Fitting a nanobody to a PAC domain-containing protein

How does a binder satisfy exposed backbone, greasy side chains and charged groups all at once? That is the problem at this site on a PAC domain-containing protein from Actinomycetaceae, where a helix lies beside a strand. Every structure and change in binding described here is computed rather than measured.

The target sequence is: MEAAESEAIPREVISGEAISREDSEYVASFKPLVEFLGVALGESTEVVLHDVSDLDHSVIAIANSHVTQRTVGSPATDLMLRVLRAGEGTTADYLTGYEAITPGRARTLRSSTFFIRRRGRIIGMLCLNSDQTVLRQLDETVKKIAALYFPNPERRKEAPAEKPEILASSVADMKTAAMESVLSRYHVSVDHLTQAERLEVVRSLDEDGFFQLRGAVTDLALAMNLSEPTVYRYLRQARA

The starting nanobody is: EVQLVESGGGLVQAGGSLRLSCVASGISIGGNLMAWYRQPPGNERDWVATITSGGAQYADSVKGRFTVSRDNAKNTLYLQMNSLEPEDTATYYCWDINNDIWGQGTLVTVSS

Computed backbone of the complex, before any changes:
Amino acid sequence: MEAAESEAIPREVISGEAISREDSEYVASFKPLVEFLGVALGESTEVVLHDVSDLDHSVIAIANSHVTQRTVGSPATDLMLRVLRAGEGTTADYLTGYEAITPGRARTLRSSTFFIRRRGRIIGMLCLNSDQTVLRQLDETVKKIAALYFPNPERRKEAPAEKPEILASSVADMKTAAMESVLSRYHVSVDHLTQAERLEVVRSLDEDGFFQLRGAVTDLALAMNLSEPTVYRYLRQARA
Amino acid sequence: EVQLVESGGGLVQAGGSLRLSCVASGISIGGNLMAWYRQPPGNERDWVATITSGGAQYADSVKGRFTVSRDNAKNTLYLQMNSLEPEDTATYYCWDINNDIWGQGTLVTVSS
């Protein structure tokens, strides 16, 4: 067998095959972790181990498979394919807390993926898929109950008149909190905001009803180191 | 048409700051896995930051200097870059991983 023969370059073929087998053995060593996490995290969290050597049949272990109805031998996901294409340089070690869906199902899942690497390459992935339907339903119920017990302007008007000092202090605190909430999104001092960012600050506050408060324009102008006419100009643009 | 458009790049001296924006059209980025990557001249794309509803992750080389955020109402992803160094010179790309859409990139040049 001569070196020009396909079989006569056996070192490169053998090394490639040996590396792929060794990679698959390393990925397979994570199988006990799948079982452990499946028990530890509860039945609403599916745990899936993927080997990227065969993307058509990448699932090599799964726990709580009822969450997505996948099985061993199920294929790679579209997310896996995208991450593998992007991973020629440096990549994150894991991704957490992102939304995933199952095709043809009404379930929204909260997903996380840990990347299994060898020699700088992703060779496997350990995925968690959590069905949070019941938790979301509970959260919505708690929010509805809380809304029944928090005062609103109409219901407070049926109560005895509030002391003016308390109301004024509460309004001032509310304005400060609203401005800080919107401005904190930008992680820069107000002097470094661009014109487009200033407009968005004004738009966000307007959508929240901030400018219905007495003195709102004055307070925002002071907080942003702008003139009142400038704030009015942004407000007109935001409402256009 | 579905696209991501980066802006805010430019020339800045070392120690300076820039803020990159990535505006999405035709898709909603809320809840999606979004990332910033950068490609230095003549090199591979490197991961910079990822953001999910659960928080943000950063490459070690930018931790403490860069901050990723998003505004779902504006359908926009941001990268605030502070304390810039010459090695931060690259074309910066945003990526919507769920929809497999990359922006065209915005060039950041950090001079010494």

Numbering runs sequentially along each chain, without an antibody scheme, and all substitutions are in the binder. Initially, its CDR2 loop meets the target strand and CDR3 meets the helix.

We begin with W to I at position 95 and I to V at position 97. The tryptophan rests against target R82 and A86, and the isoleucine's backbone hydrogen-bonds to R82. Computed binding goes down sharply, and no reliable pose emerges. Lost bulk against the helix may be responsible. The starting design remains the running best.

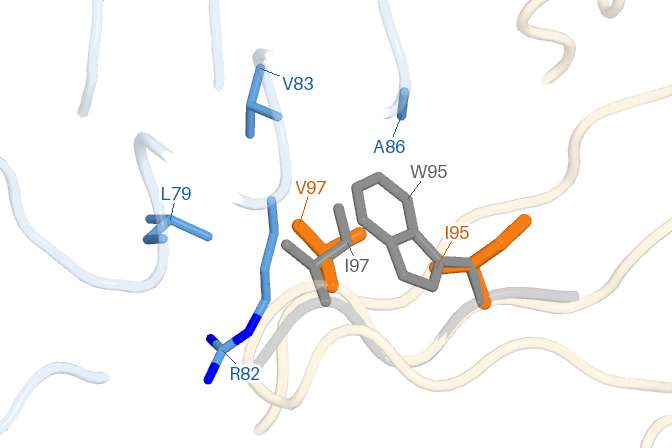
W to I at position 95 and I to V at position 97 near target R82 and A86, with old side chains gray, new ones orange and target residues blue. In every panel, a dashed line is a polar contact in that particular model; the discussion ignores those that don't recur across predictions.

Next come T to S at position 52 and N to F at position 98. The threonine hydrogen-bonds to target T96's backbone and touches Y98; the asparagine's backbone bonds to target R82. The pair is predicted to be harmless but no improvement, and is dropped. Both bonds survive. Serine loses target Y98, while phenylalanine reaches L79, Y98, K163 and E165, so the effects may cancel.

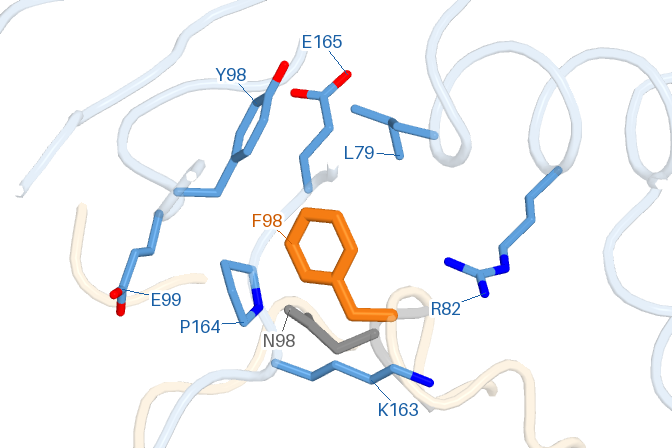
N to F at position 98 among target L79, R82, Y98, K163 and E165.

Now consider S to D at position 53, where serine hydrogen-bonds to target G97's backbone. Computed binding goes up, making this candidate the running best. Aspartate forms a salt bridge with target R110, and its backbone pairs with G97. The pose shifts: binder G31 and G54 gain backbone bonds to target E99 and T96, respectively, while binder W47 trades its bonds to target T90 for packing. The charge pair plausibly anchors CDR2 along the strand.

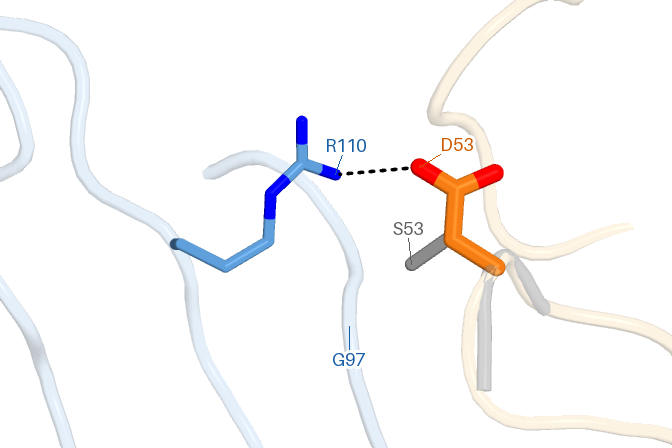
S to D at position 53 beside target G97 and R110.

Another candidate combines G to D at position 54 with D to E at position 100. The glycine pairs with target T96's backbone, and the aspartate leans on target R82. This is predicted to be very harmful, leaving no dependable pose. Crowding at the strand is one possibility, though the substitutions cannot be separated.

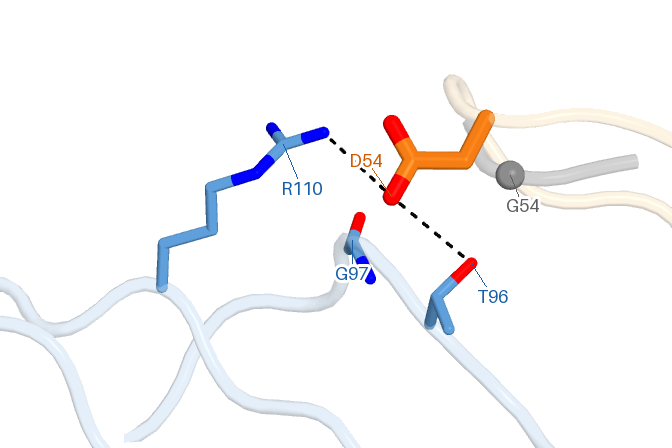
G to D at position 54 near target T96, G97 and R110.

In CDR1, take G to S at position 30 and L to I at position 33. The glycine has no lasting contact, while the leucine lies against target L95 and Y98. The combination is predicted to be helpful and joins the running best. Serine grazes target E99, and isoleucine keeps leucine's partners. A shift brings binder W47 against target G89 and binder W95 against target R85, suggesting a better overall fit.

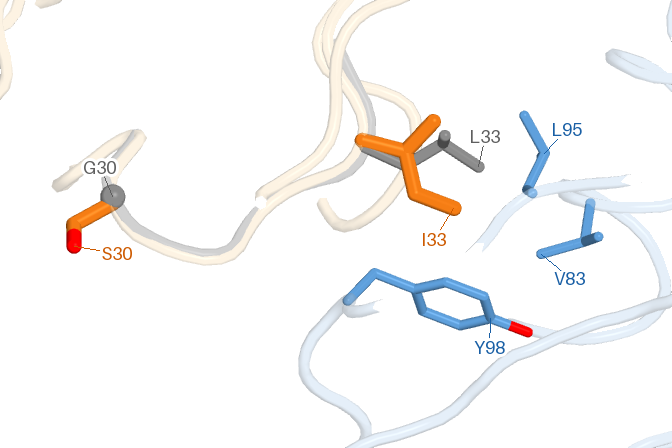
G to S at position 30 and L to I at position 33, with target V83, L95 and Y98.

What about I to Y at position 33, where isoleucine covers target L95 and Y98? Computed binding goes far down, with no convincing pose. Since leucine and isoleucine both fit, the larger, hydroxyl-bearing ring probably lacks room.

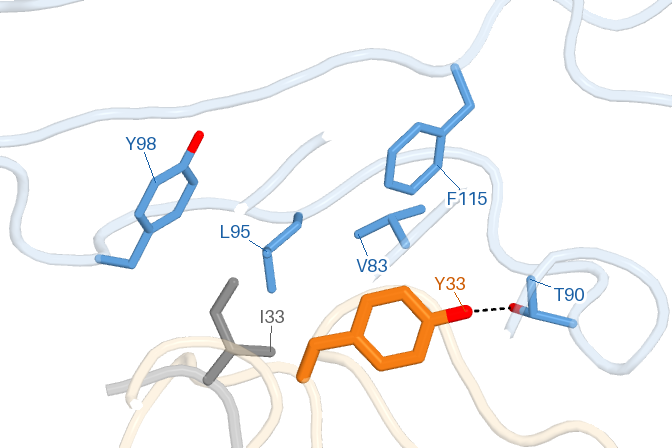
I to Y at position 33 among target V83, L95, Y98 and F115.

We turn to G to I at position 31 and G to R at position 54. These glycines pair with the backbones of target E99 and T96, respectively. The candidate is predicted to be severely harmful and cannot be placed reliably. Either new side chain could obstruct the close approach that backbone pairing requires.

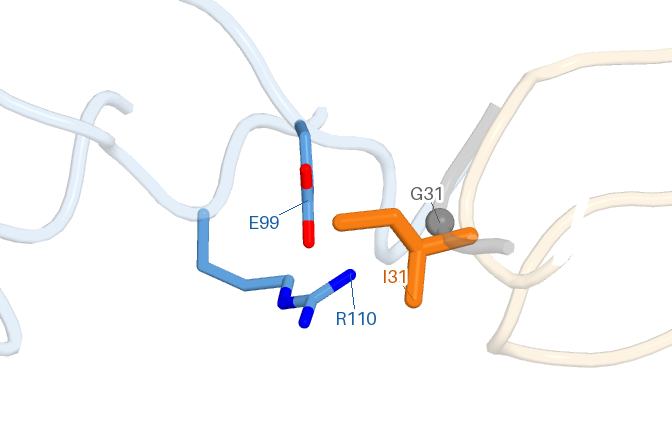
G to I at position 31 near target E99 and R110.

Then come Q to I at position 57 and N to E at position 98. The glutamine touches target A92 and bonds to Y94's backbone; the asparagine bonds to target R82 and E99's backbone. Computed binding goes down steeply, and the pose is uncertain. Neither new side chain normally donates a hydrogen bond, which may matter here.

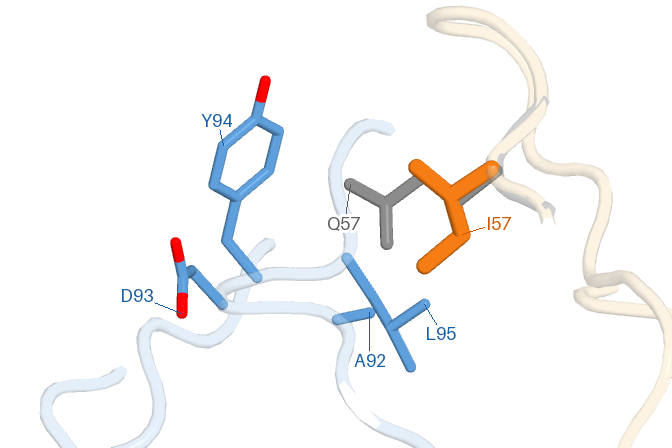
Q to I at position 57 beside target A92, Y94 and L95.

Consider T to S at position 52 with D to E at position 53. The threonine bonds to target T96's backbone, while the aspartate engages target G97 and R110. The pair is predicted to be very harmful, yielding no trustworthy pose. Serine was tolerated in an earlier combination, so suspicion falls on glutamate, whose extra length may misplace the charge.

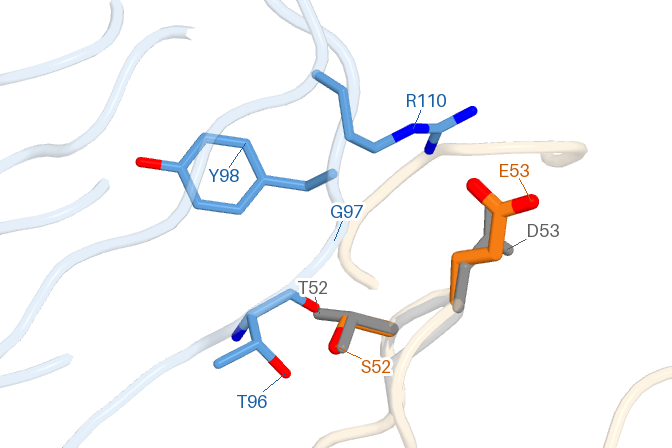
T to S at position 52 and D to E at position 53, with target T96, G97 and R110.

The next candidate carries S to E at position 30 and N to K at position 98. The serine brushes target E99, and the asparagine bonds to target R82 and E99. Computed binding goes down heavily, without a settled pose. Repulsion is plausible, since glutamate could approach target E99 and lysine target R82.

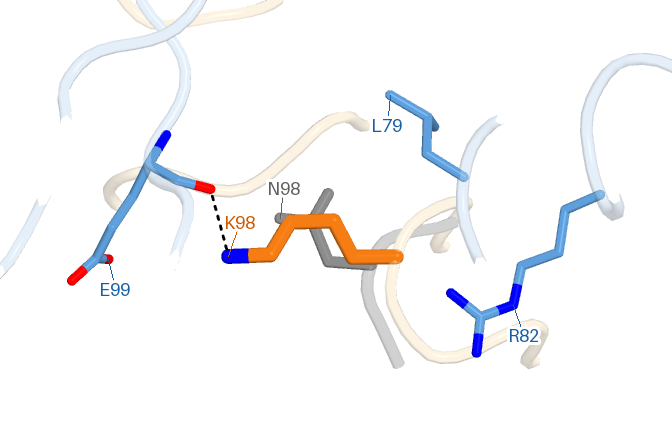
N to K at position 98 near target L79, R82 and E99.

S to T at position 30 adds a methyl group to a residue that only skims target E99. It is predicted to be strongly harmful. Threonine makes no stable contact, and the binder shifts, gaining some packing but losing the backbone bond between its D53 and target G97. Branching may reshape CDR1; the local contacts alone do not explain so large an effect.

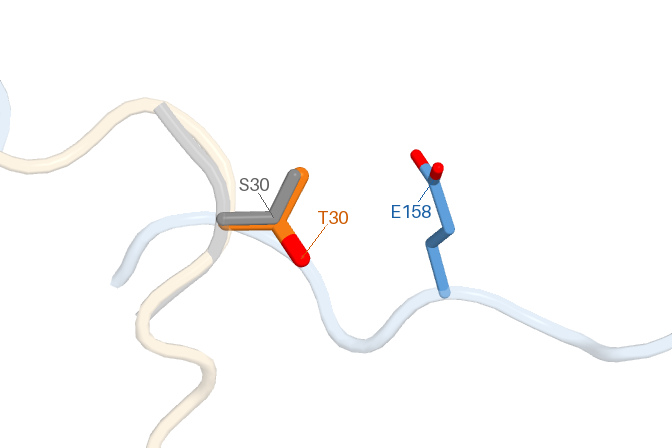
S to T at position 30, shown with target E158.

Now take T to R at position 50 and Q to W at position 57. The threonine touches target L95, and the glutamine contacts target A92 and Y94's backbone. Computed binding goes down a long way. Yet the shifted pose keeps those contacts, and tryptophan adds packing against target Y94 and L95. The contacts do not explain the loss, though burying arginine's charge might.

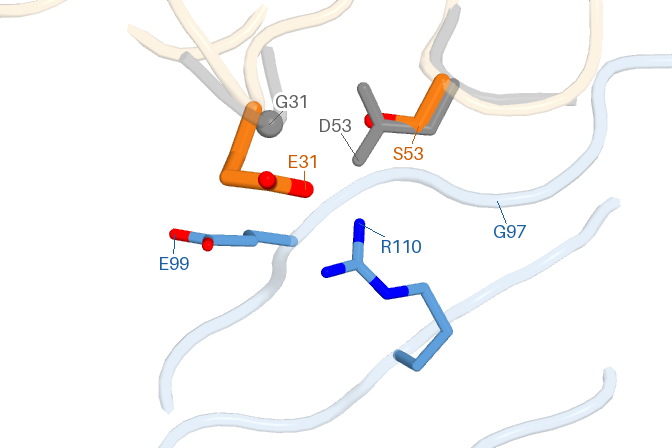
G to E at position 31 and D to S at position 53, with target G97, E99 and R110.

The two paragraphs here belong in reverse order: just before that arginine and tryptophan candidate comes G to E at position 31 with D to S at position 53. The glycine pairs with target E99's backbone, and the aspartate holds target G97 and R110. This is predicted to be highly harmful, with no credible pose. Serine cannot form the salt bridge, and glutamate may repel target E99.

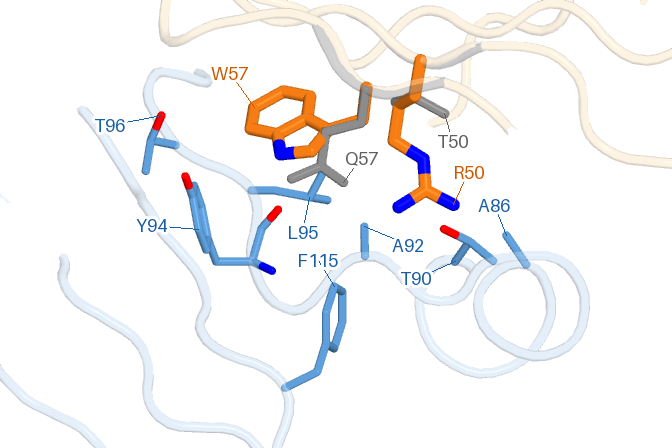
T to R at position 50 and Q to W at position 57, with target A92, Y94 and L95.

With G to A at position 54, a methyl group appears where glycine pairs with target T96's backbone. Computed binding goes down sharply. Alanine touches T96 but loses the hydrogen bond, and binder D53 loses its bond to target G97 as the pose moves. Together with the aspartate and arginine candidates, this suggests a geometry that suits glycine alone.

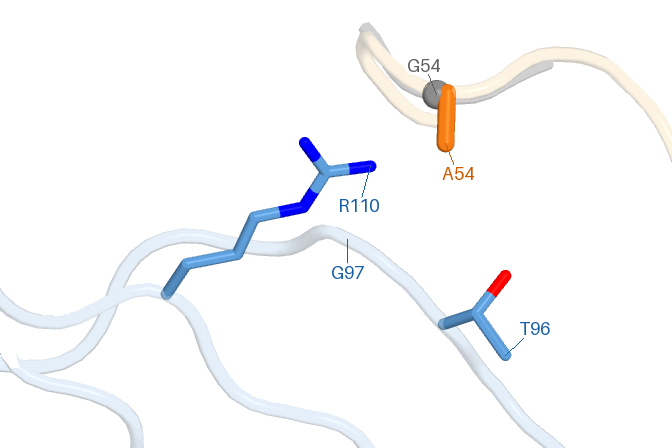
G to A at position 54 beside target T96, G97 and R110.

Next are I to V at position 27 and Q to Y at position 57. The isoleucine has no regular target partner; the glutamine touches target A92 and bonds to Y94's backbone. Computed binding goes up, and both substitutions are kept. Tyrosine lies across target A92, Y94 and L95 and hydrogen-bonds to T96, to which binder G54 also gains a bond. Valine makes no steady contact, so the ring and hydroxyl offer a plausible explanation, although neither substitution is tested alone.

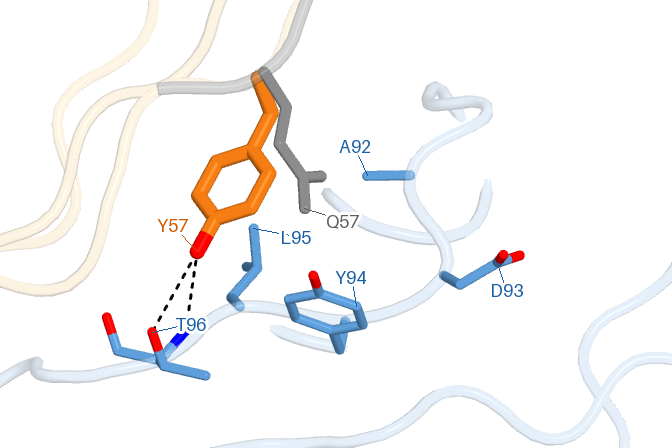
Q to Y at position 57 among target A92, Y94, L95 and T96.

This candidate is the overall best, carrying V27, S30, I33, D53 and Y57, with a confidently modelled interface and far better predicted binding than the start.

Its sequence is: EVQLVESGGGLVQAGGSLRLSCVASGVSISGNIMAWYRQPPGNERDWVATITDGGAYYADSVKGRFTVSRDNAKNTLYLQMNSLEPEDTATYYCWDINNDIWGQGTLVTVSS

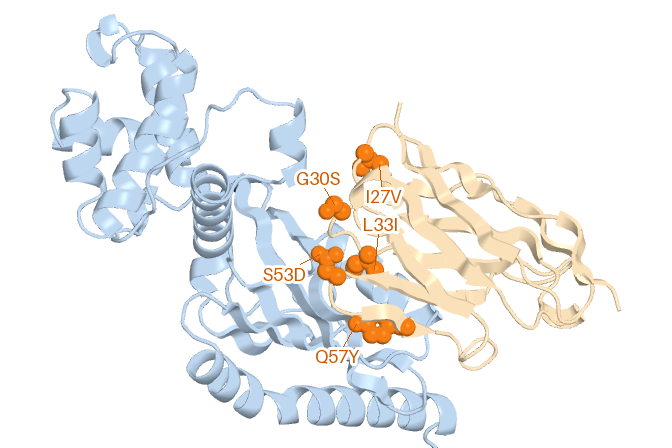
The whole final complex, with the target pale blue, the binder pale orange and side chains that differ from the start as orange spheres.

So what does this target want? The predictions favor a binder that pairs closely with its strand, using glycines at 31 and 54, a hydroxyl at 52 and an aspartate at 53 to meet target R110. They favor an aliphatic side chain at 33, tyrosine at 57 and serine over threonine at 30. Binder W47 covers the region around target T90, while binder W95, I97, N98 and D100 hold the helix through packing, hydrogen bonds and a salt bridge to target R85. They discourage a side chain at 54 or tyrosine at 33 and, less certainly because those substitutions come in pairs, bulk at 31, arginine at 50, a longer acid at 53, a smaller residue at 95 or charge at 98.